Designing a minibinder against CcmH, one round at a time

A tyrosine near the end of a helix stood out on this target, with a second helix and a cysteine-bearing loop close by. The target was CcmH, a cytochrome c-type biogenesis protein from Gammaproteobacteria, possibly just one domain of it. The structures and verdicts here all came from computation, and no affinity was measured.

Target sequence: GSHMAIDTYEFASDAERERFRNLTQELRCPKCQNQDIADSNAPIAADLRKQIYGQLQQGKSDGEIVDYMVARYGDFVRYKPPVN

Starting binder, 93 residues: NEILKRNMYALHDLVKEVAEELGMKSEVPFLIFGNLWDLSQDEEIGEAIFSREPEEIVSKEELKEIIKKAAKEHSRPEDIAEAIVEAIWEKAQ

Predicted complex (target, then binder):
Amino acid sequence: GSHMAIDTYEFASDAERERFRNLTQELRCPKCQNQDIADSNAPIAADLRKQIYGQLQQGKSDGEIVDYMVARYGDFVRYKPPVN
Amino acid sequence: NEILKRNMYALHDLVKEVAEELGMKSEVPFLIFGNLWDLSQDEEIGEAIFSREPEEIVSKEELKEIIKKAAKEHSRPEDIAEAIVEAIWEKAQ
């Protein structure tokens, strides 16, 4: 189902797993009919999820991770803009 | 593999910068990344275009002309992005 790619990663806590889920659901896959990258089986989506996981393991905040993705891929990578 | 991926990202950064300077919406730079990524998945094409640094393939001035032409000839963001990447690939050959 939609959670298979997330379930291949190990997390120190359910809170970190939920952060990963939320982050990958917030970002758009360019090759998957505008799906989020959590739900996409496309190789590019898997690559993006791996980048997010790596940054989580480095202790980056959600804001830092999203800022990186926007700087790297442009604002359109976001499907749900942040609310401050 | 790592060099090719690094250069693909560097090329995308350059194209995105120029596109944004020309006032393009963020959808086109995003779609350009998807098109460049697709090229990188083909071993021969990826090696041919991404084994070199972006500045060896195309200058900012050439990119401005490529982007302006694509935007003039096409209206859909998907078509614009594809035309830009095709023109860059032609430069790499």

That tyrosine was the target's Y73. The binder met it with two helices: the first carried Y9, H12 and D13, and the second carried F30, F33, W37 and D38. Every mutation below was made in the binder and compared with the reference, meaning the best design up to that point.

Round 1 tried F30V. Should it be adopted, the prediction went, the target would be held more weakly. On the second helix, F30 had nestled against target R28, C29, P30, Y73, F76 and V77. Valine gave no trustworthy model of the complex, probably because it was too short to span that largely nonpolar patch.

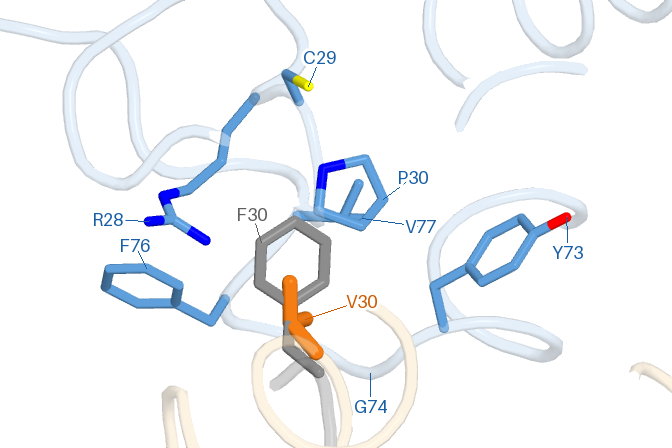
F30V beside target P30, Y73 and F76, with the old side chain gray, the new one orange and the target's residues blue. Dashes in these pictures mark polar contacts in a single prediction; the text goes by what most predictions agree on, which may be fewer bonds.

The short version for F30K in round 2: likely worse binding. No reliable placement emerged. Lysine had length but no flat face, and presumably paid for bringing a charge among the target's rings and near its R28.

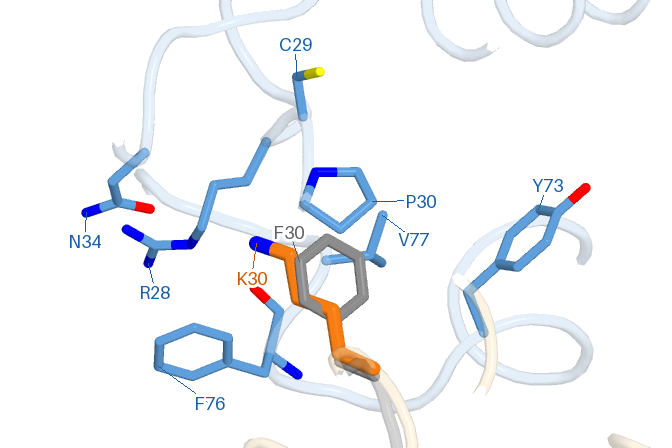
F30K laid onto the earlier design's pose, with target R28, Y73 and F76.

In round 3, M8T+Y9H+F30L was a predicted loss for binding, with an uncertain pose. M8 had made no consistent contact, but Y9 had hydrogen-bonded to target Q51 and leaned on R72 and Y73. Shrinking both Y9 and F30 plausibly cost packing, though the blame could not be divided.

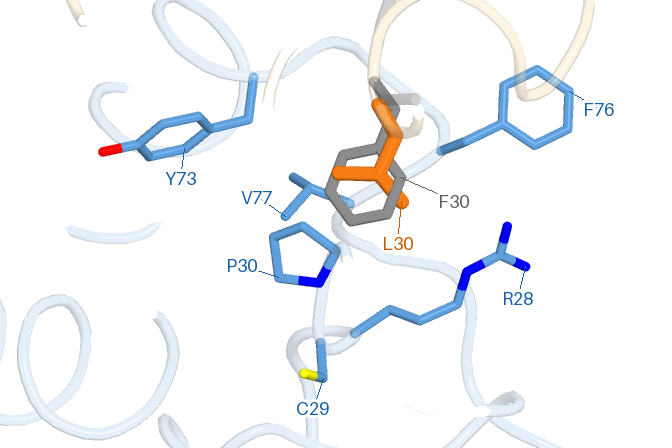
F30L with target P30, Y73, F76 and V77.

With G34L in round 4, the target was expected to be held more weakly. G34, on the second helix, had only grazed target P30, K31 and I44. The leucine variant could not be placed with confidence, suggesting that the apparent gap had little room for a side chain.

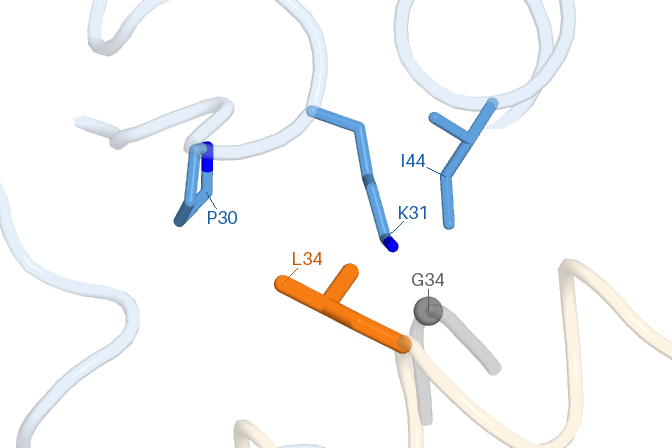
G34L with target P30, K31 and I44.

For E27D+F30T+F33E in round 5, the short version was likely worse binding. E27 had rested on target F76, and F33 on target I44 and Y73. No dependable complex came back. Swapping two rings for polar groups probably stripped away nonpolar contact, though no single mutation could be blamed.

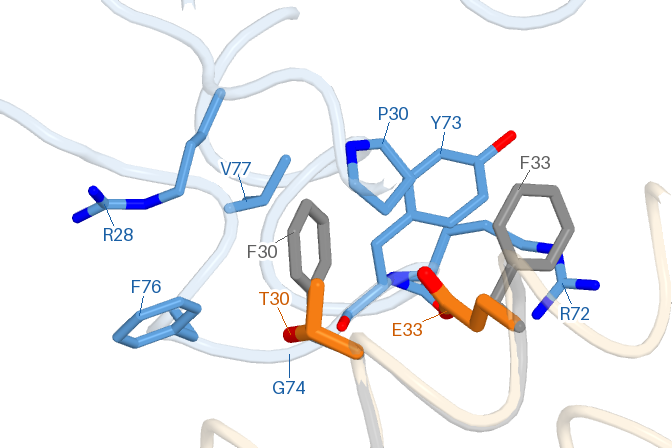
F30T+F33E laid onto the earlier design's pose, with target P30, Y73 and F76.

Round 6, F30H, was a computed loss for binding and left the pose unresolved. Histidine kept a ring, but a smaller, more polar one, which apparently could not replace phenylalanine among target P30, Y73 and F76.

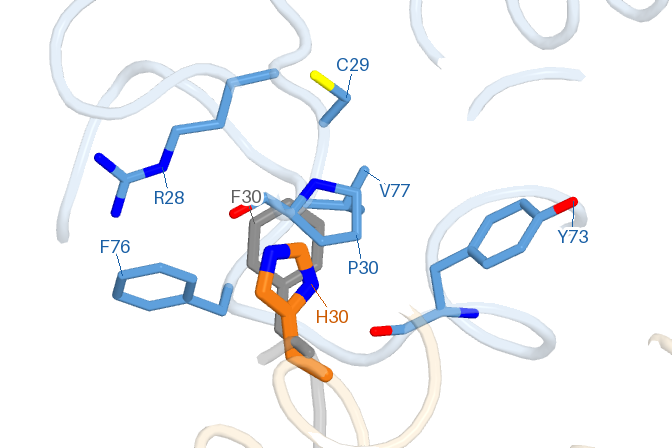
F30H with target P30, Y73 and F76.

Round 7 tried D38E, and the model had the target held about equally tightly. Both side chains lay against target K31 and formed a salt bridge with it. A flexible lysine could presumably accommodate either length of acid. D38 stayed.

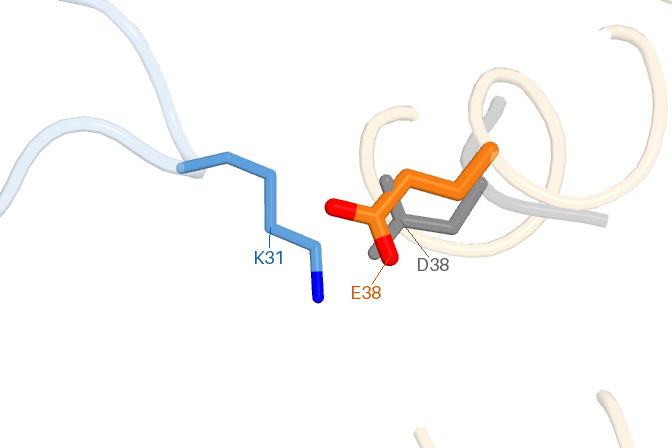
D38E with target K31.

The short version for H12L+F33Y+W37Y in round 8: likely no change. L12 gave up histidine's hydrogen bond to the target's R72 backbone, while binder K16 gained one there. Y33 kept target I44 and Y73, added P30, and hydrogen-bonded to Y73. Y37 kept target P43 and I44 and reached D47. Gains and losses may have cancelled, and none of these mutations was kept.

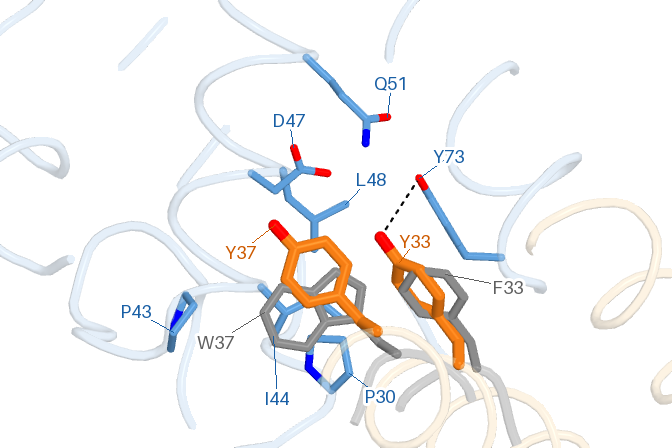
F33Y+W37Y with target P30, P43, I44, D47 and Y73.

G34Y, in round 9, was a predicted loss for binding, with no convincing docked structure. As with leucine, the likely trouble was crowding against target P30, K31 and I44, where glycine had let the helix sit close.

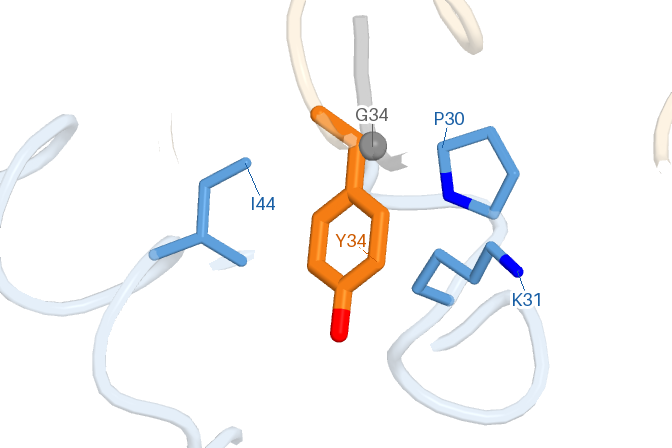
G34Y with target P30, K31 and I44.

Under L31F in round 10, the target was predicted to be held about as tightly as before. L31 had only brushed target P30, so it may have had little to lose. The variant's pose was unreliable, though, which left the tie doubtful, and L31 stayed.

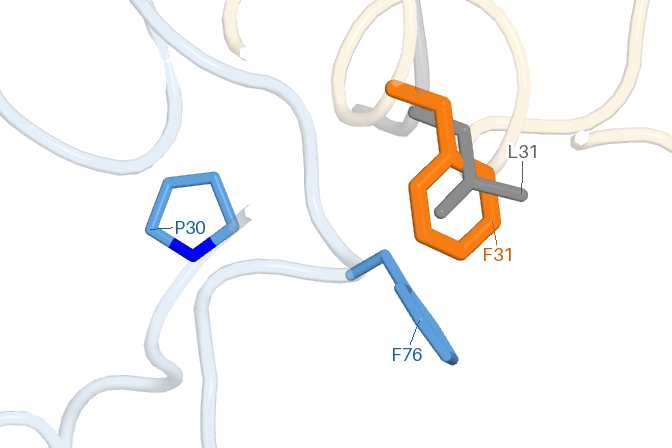
L31F with target P30 and F76.

For K16A in round 11, the short answer was likely worse binding. K16, on the first helix, had merely skimmed target A71, R72, Y73 and G74, yet alanine left no credible pose. Such light contacts hardly explained the result, although a longer side chain may have helped cover this edge.

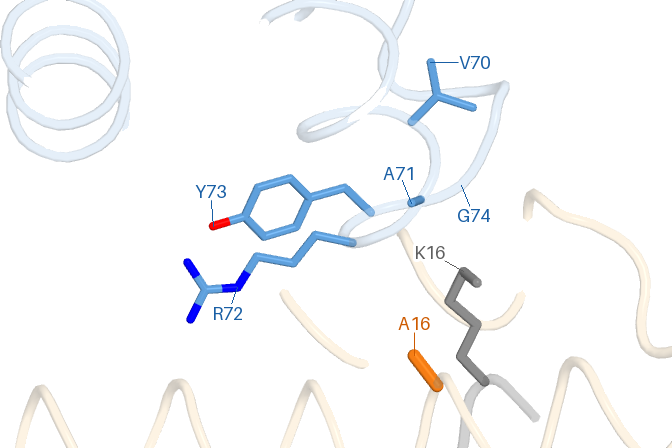
K16A with target A71, R72, Y73 and G74.

Round 12, Y9S+D13K+W37M, was a modelled loss for binding, and the placement was uncertain. It removed the Y9 ring, took the W37 ring off target P43 and I44, and replaced D13's salt bridge to target R72 with a potentially repelling charge. Any of these could have hurt.

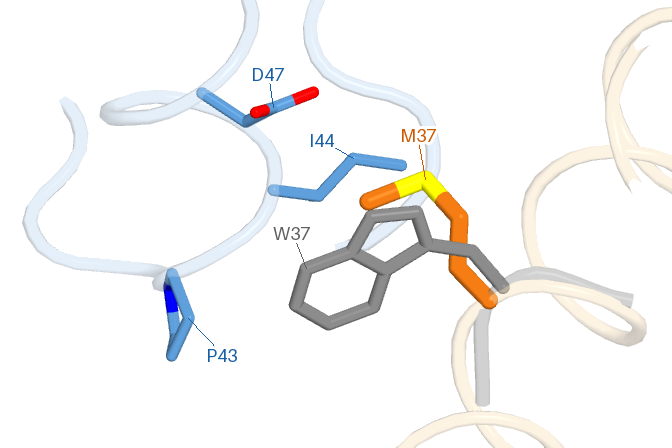
W37M laid onto the earlier design's pose, with target P43, I44 and D47.

With H12Y+E27N+F30D in round 13, the computed hold on the target was weaker, and no firm pose appeared. H12's hydrogen bond to the target's R72 backbone and E27's contact with target F76 were both at stake. A small acid in F30's nonpolar seat was the obvious suspect, but it was not tested alone.

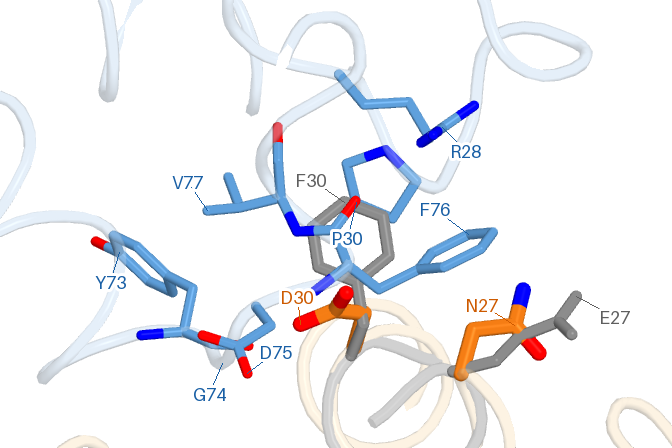
F30D+E27N laid onto the earlier design's pose, with target R28, Y73 and F76.

The short version for K16L in round 14: likely better binding. Leucine touched target A71 through G74 as lightly as lysine had, so its own contacts explained little. Elsewhere, binder H12 settled against target Y73 and binder L31 against target Q33, hinting at a small shift in seating. This design became the reference.

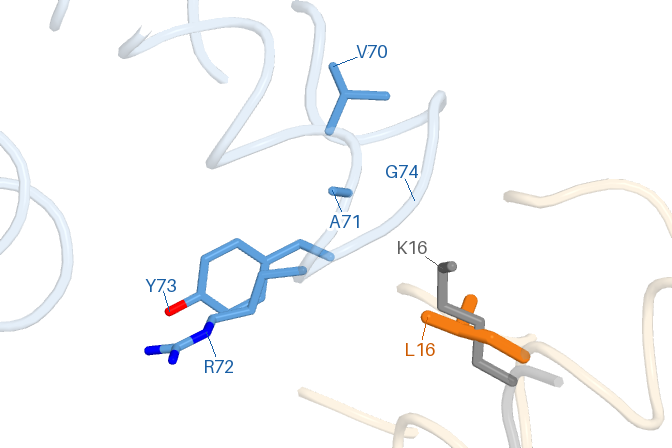
K16L with target A71, R72, Y73 and G74.

In round 15, F30Y was a predicted gain for binding. Tyrosine kept the packing on target R28, P30, Y73, F76 and V77, dropped C29, and added a hydrogen bond to the R28 backbone. It seemed to supply the large ring this patch favored, plus a polar anchor.

Binder E27 also gained a salt bridge to target R28, and binder E78 a hydrogen bond to target Q33. Binder L31 moved from target Q33 to P30, and binder S26 lost its hydrogen bond to the target's F76 backbone. F30Y joined K16L in the reference.

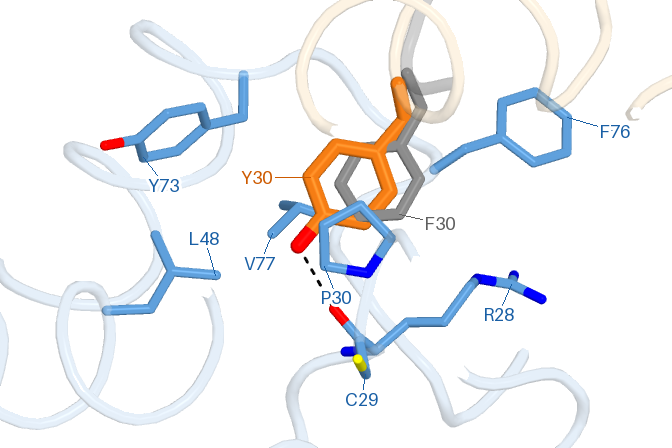
F30Y with target R28, P30, Y73, F76 and V77.

Round 16 tried L16K+F33L+W37Y, and the target was predicted to be held far more tightly. Where L16 had by now rested on target Y73, the restored lysine lay along R72 and Y73 and hydrogen-bonded to the A71 backbone. L33 covered target I44 and Y73, as phenylalanine had. Y37 kept tryptophan's packing on target P43, I44 and D47 and added a hydrogen bond to D47.

Binder K5 also formed a salt bridge with target D47, despite coming near the like-charged target K50. Binder Y9 lost a hydrogen bond to target Y73, E27 its bridge to target R28, and L31 its contact with target P30. Smaller side chains at 33 and 37 may have let the polar groups meet, but no mutation could take sole credit, especially as W37Y had been part of the tie in round 8. All three entered the reference.

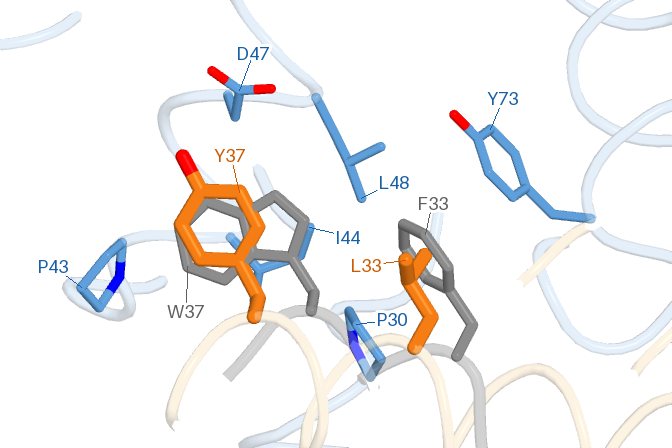
W37Y+F33L with target P43, I44, D47 and Y73.

For K16R in round 17, the short version was likely no change. Arginine kept lysine's packing and its hydrogen bond to the target's A71 backbone, and added one to the R72 backbone. Either long, basic side chain apparently suited this helix end, and K16 stayed.

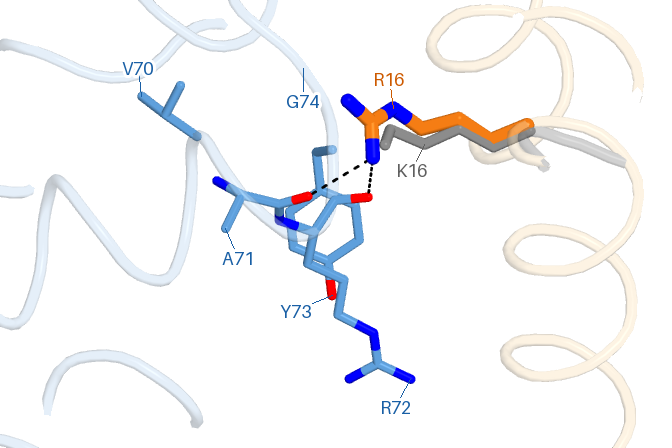
K16R with target A71, R72 and Y73.

L33I, in round 18, was a predicted loss for binding. Isoleucine still met target I44 and Y73 and added P30, while binder L31 picked up target F76. However, binder Y37 and N35 lost their hydrogen bonds to target D47 and K31, respectively, and binder Y9 came off target R72. Branching next to the backbone may have nudged the helix out of position.

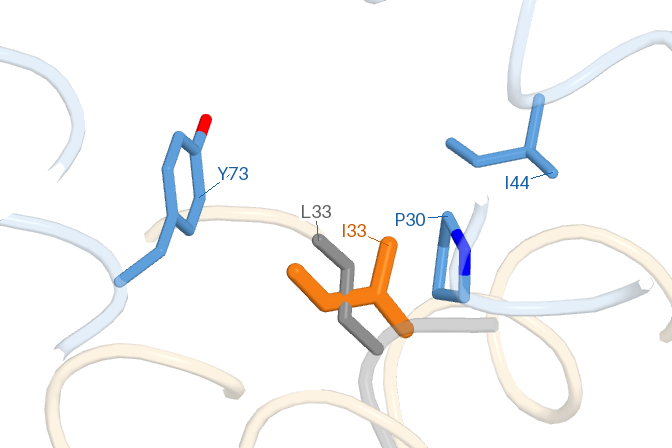
L33I with target P30, I44 and Y73.

The best design overall was the one from round 16. With K16 restored, it differed from the start by F30Y+F33L+W37Y, and it had a confidently modelled interface and far better predicted binding.

Final binder: NEILKRNMYALHDLVKEVAEELGMKSEVPYLILGNLYDLSQDEEIGEAIFSREPEEIVSKEELKEIIKKAAKEHSRPEDIAEAIVEAIWEKAQ

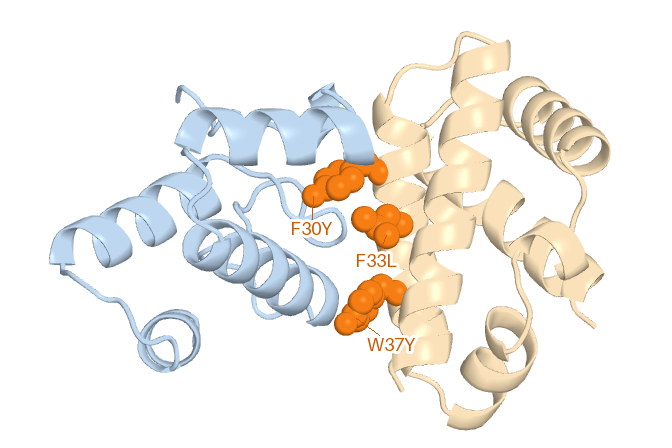
The whole final complex, with the target pale blue, the binder pale orange and the side chains that differ from the start as orange spheres.

Above all, the predictions favored a large aromatic at binder position 30, ideally tyrosine, to pack among target P30, Y73, F76 and V77 and hydrogen-bond to the R28 backbone. They favored glycine at 34, leucine over isoleucine at 33 against target I44 and Y73, and, in that company, tyrosine at 37 to cover target P43 and I44 and reach D47.

Around that core, the preferred model had binder Y9 hydrogen-bonding to target D47 and Q51, binder K5 paired with target D47, and binder D13 with target R72. Either acid served at 38, opposite target K31. Position 16 suited a substantial side chain: leucine in the starting background, and lysine or arginine in the final one. The things to avoid, by these predictions, were small or charged residues at 30, bulk at 34 and alanine at 16.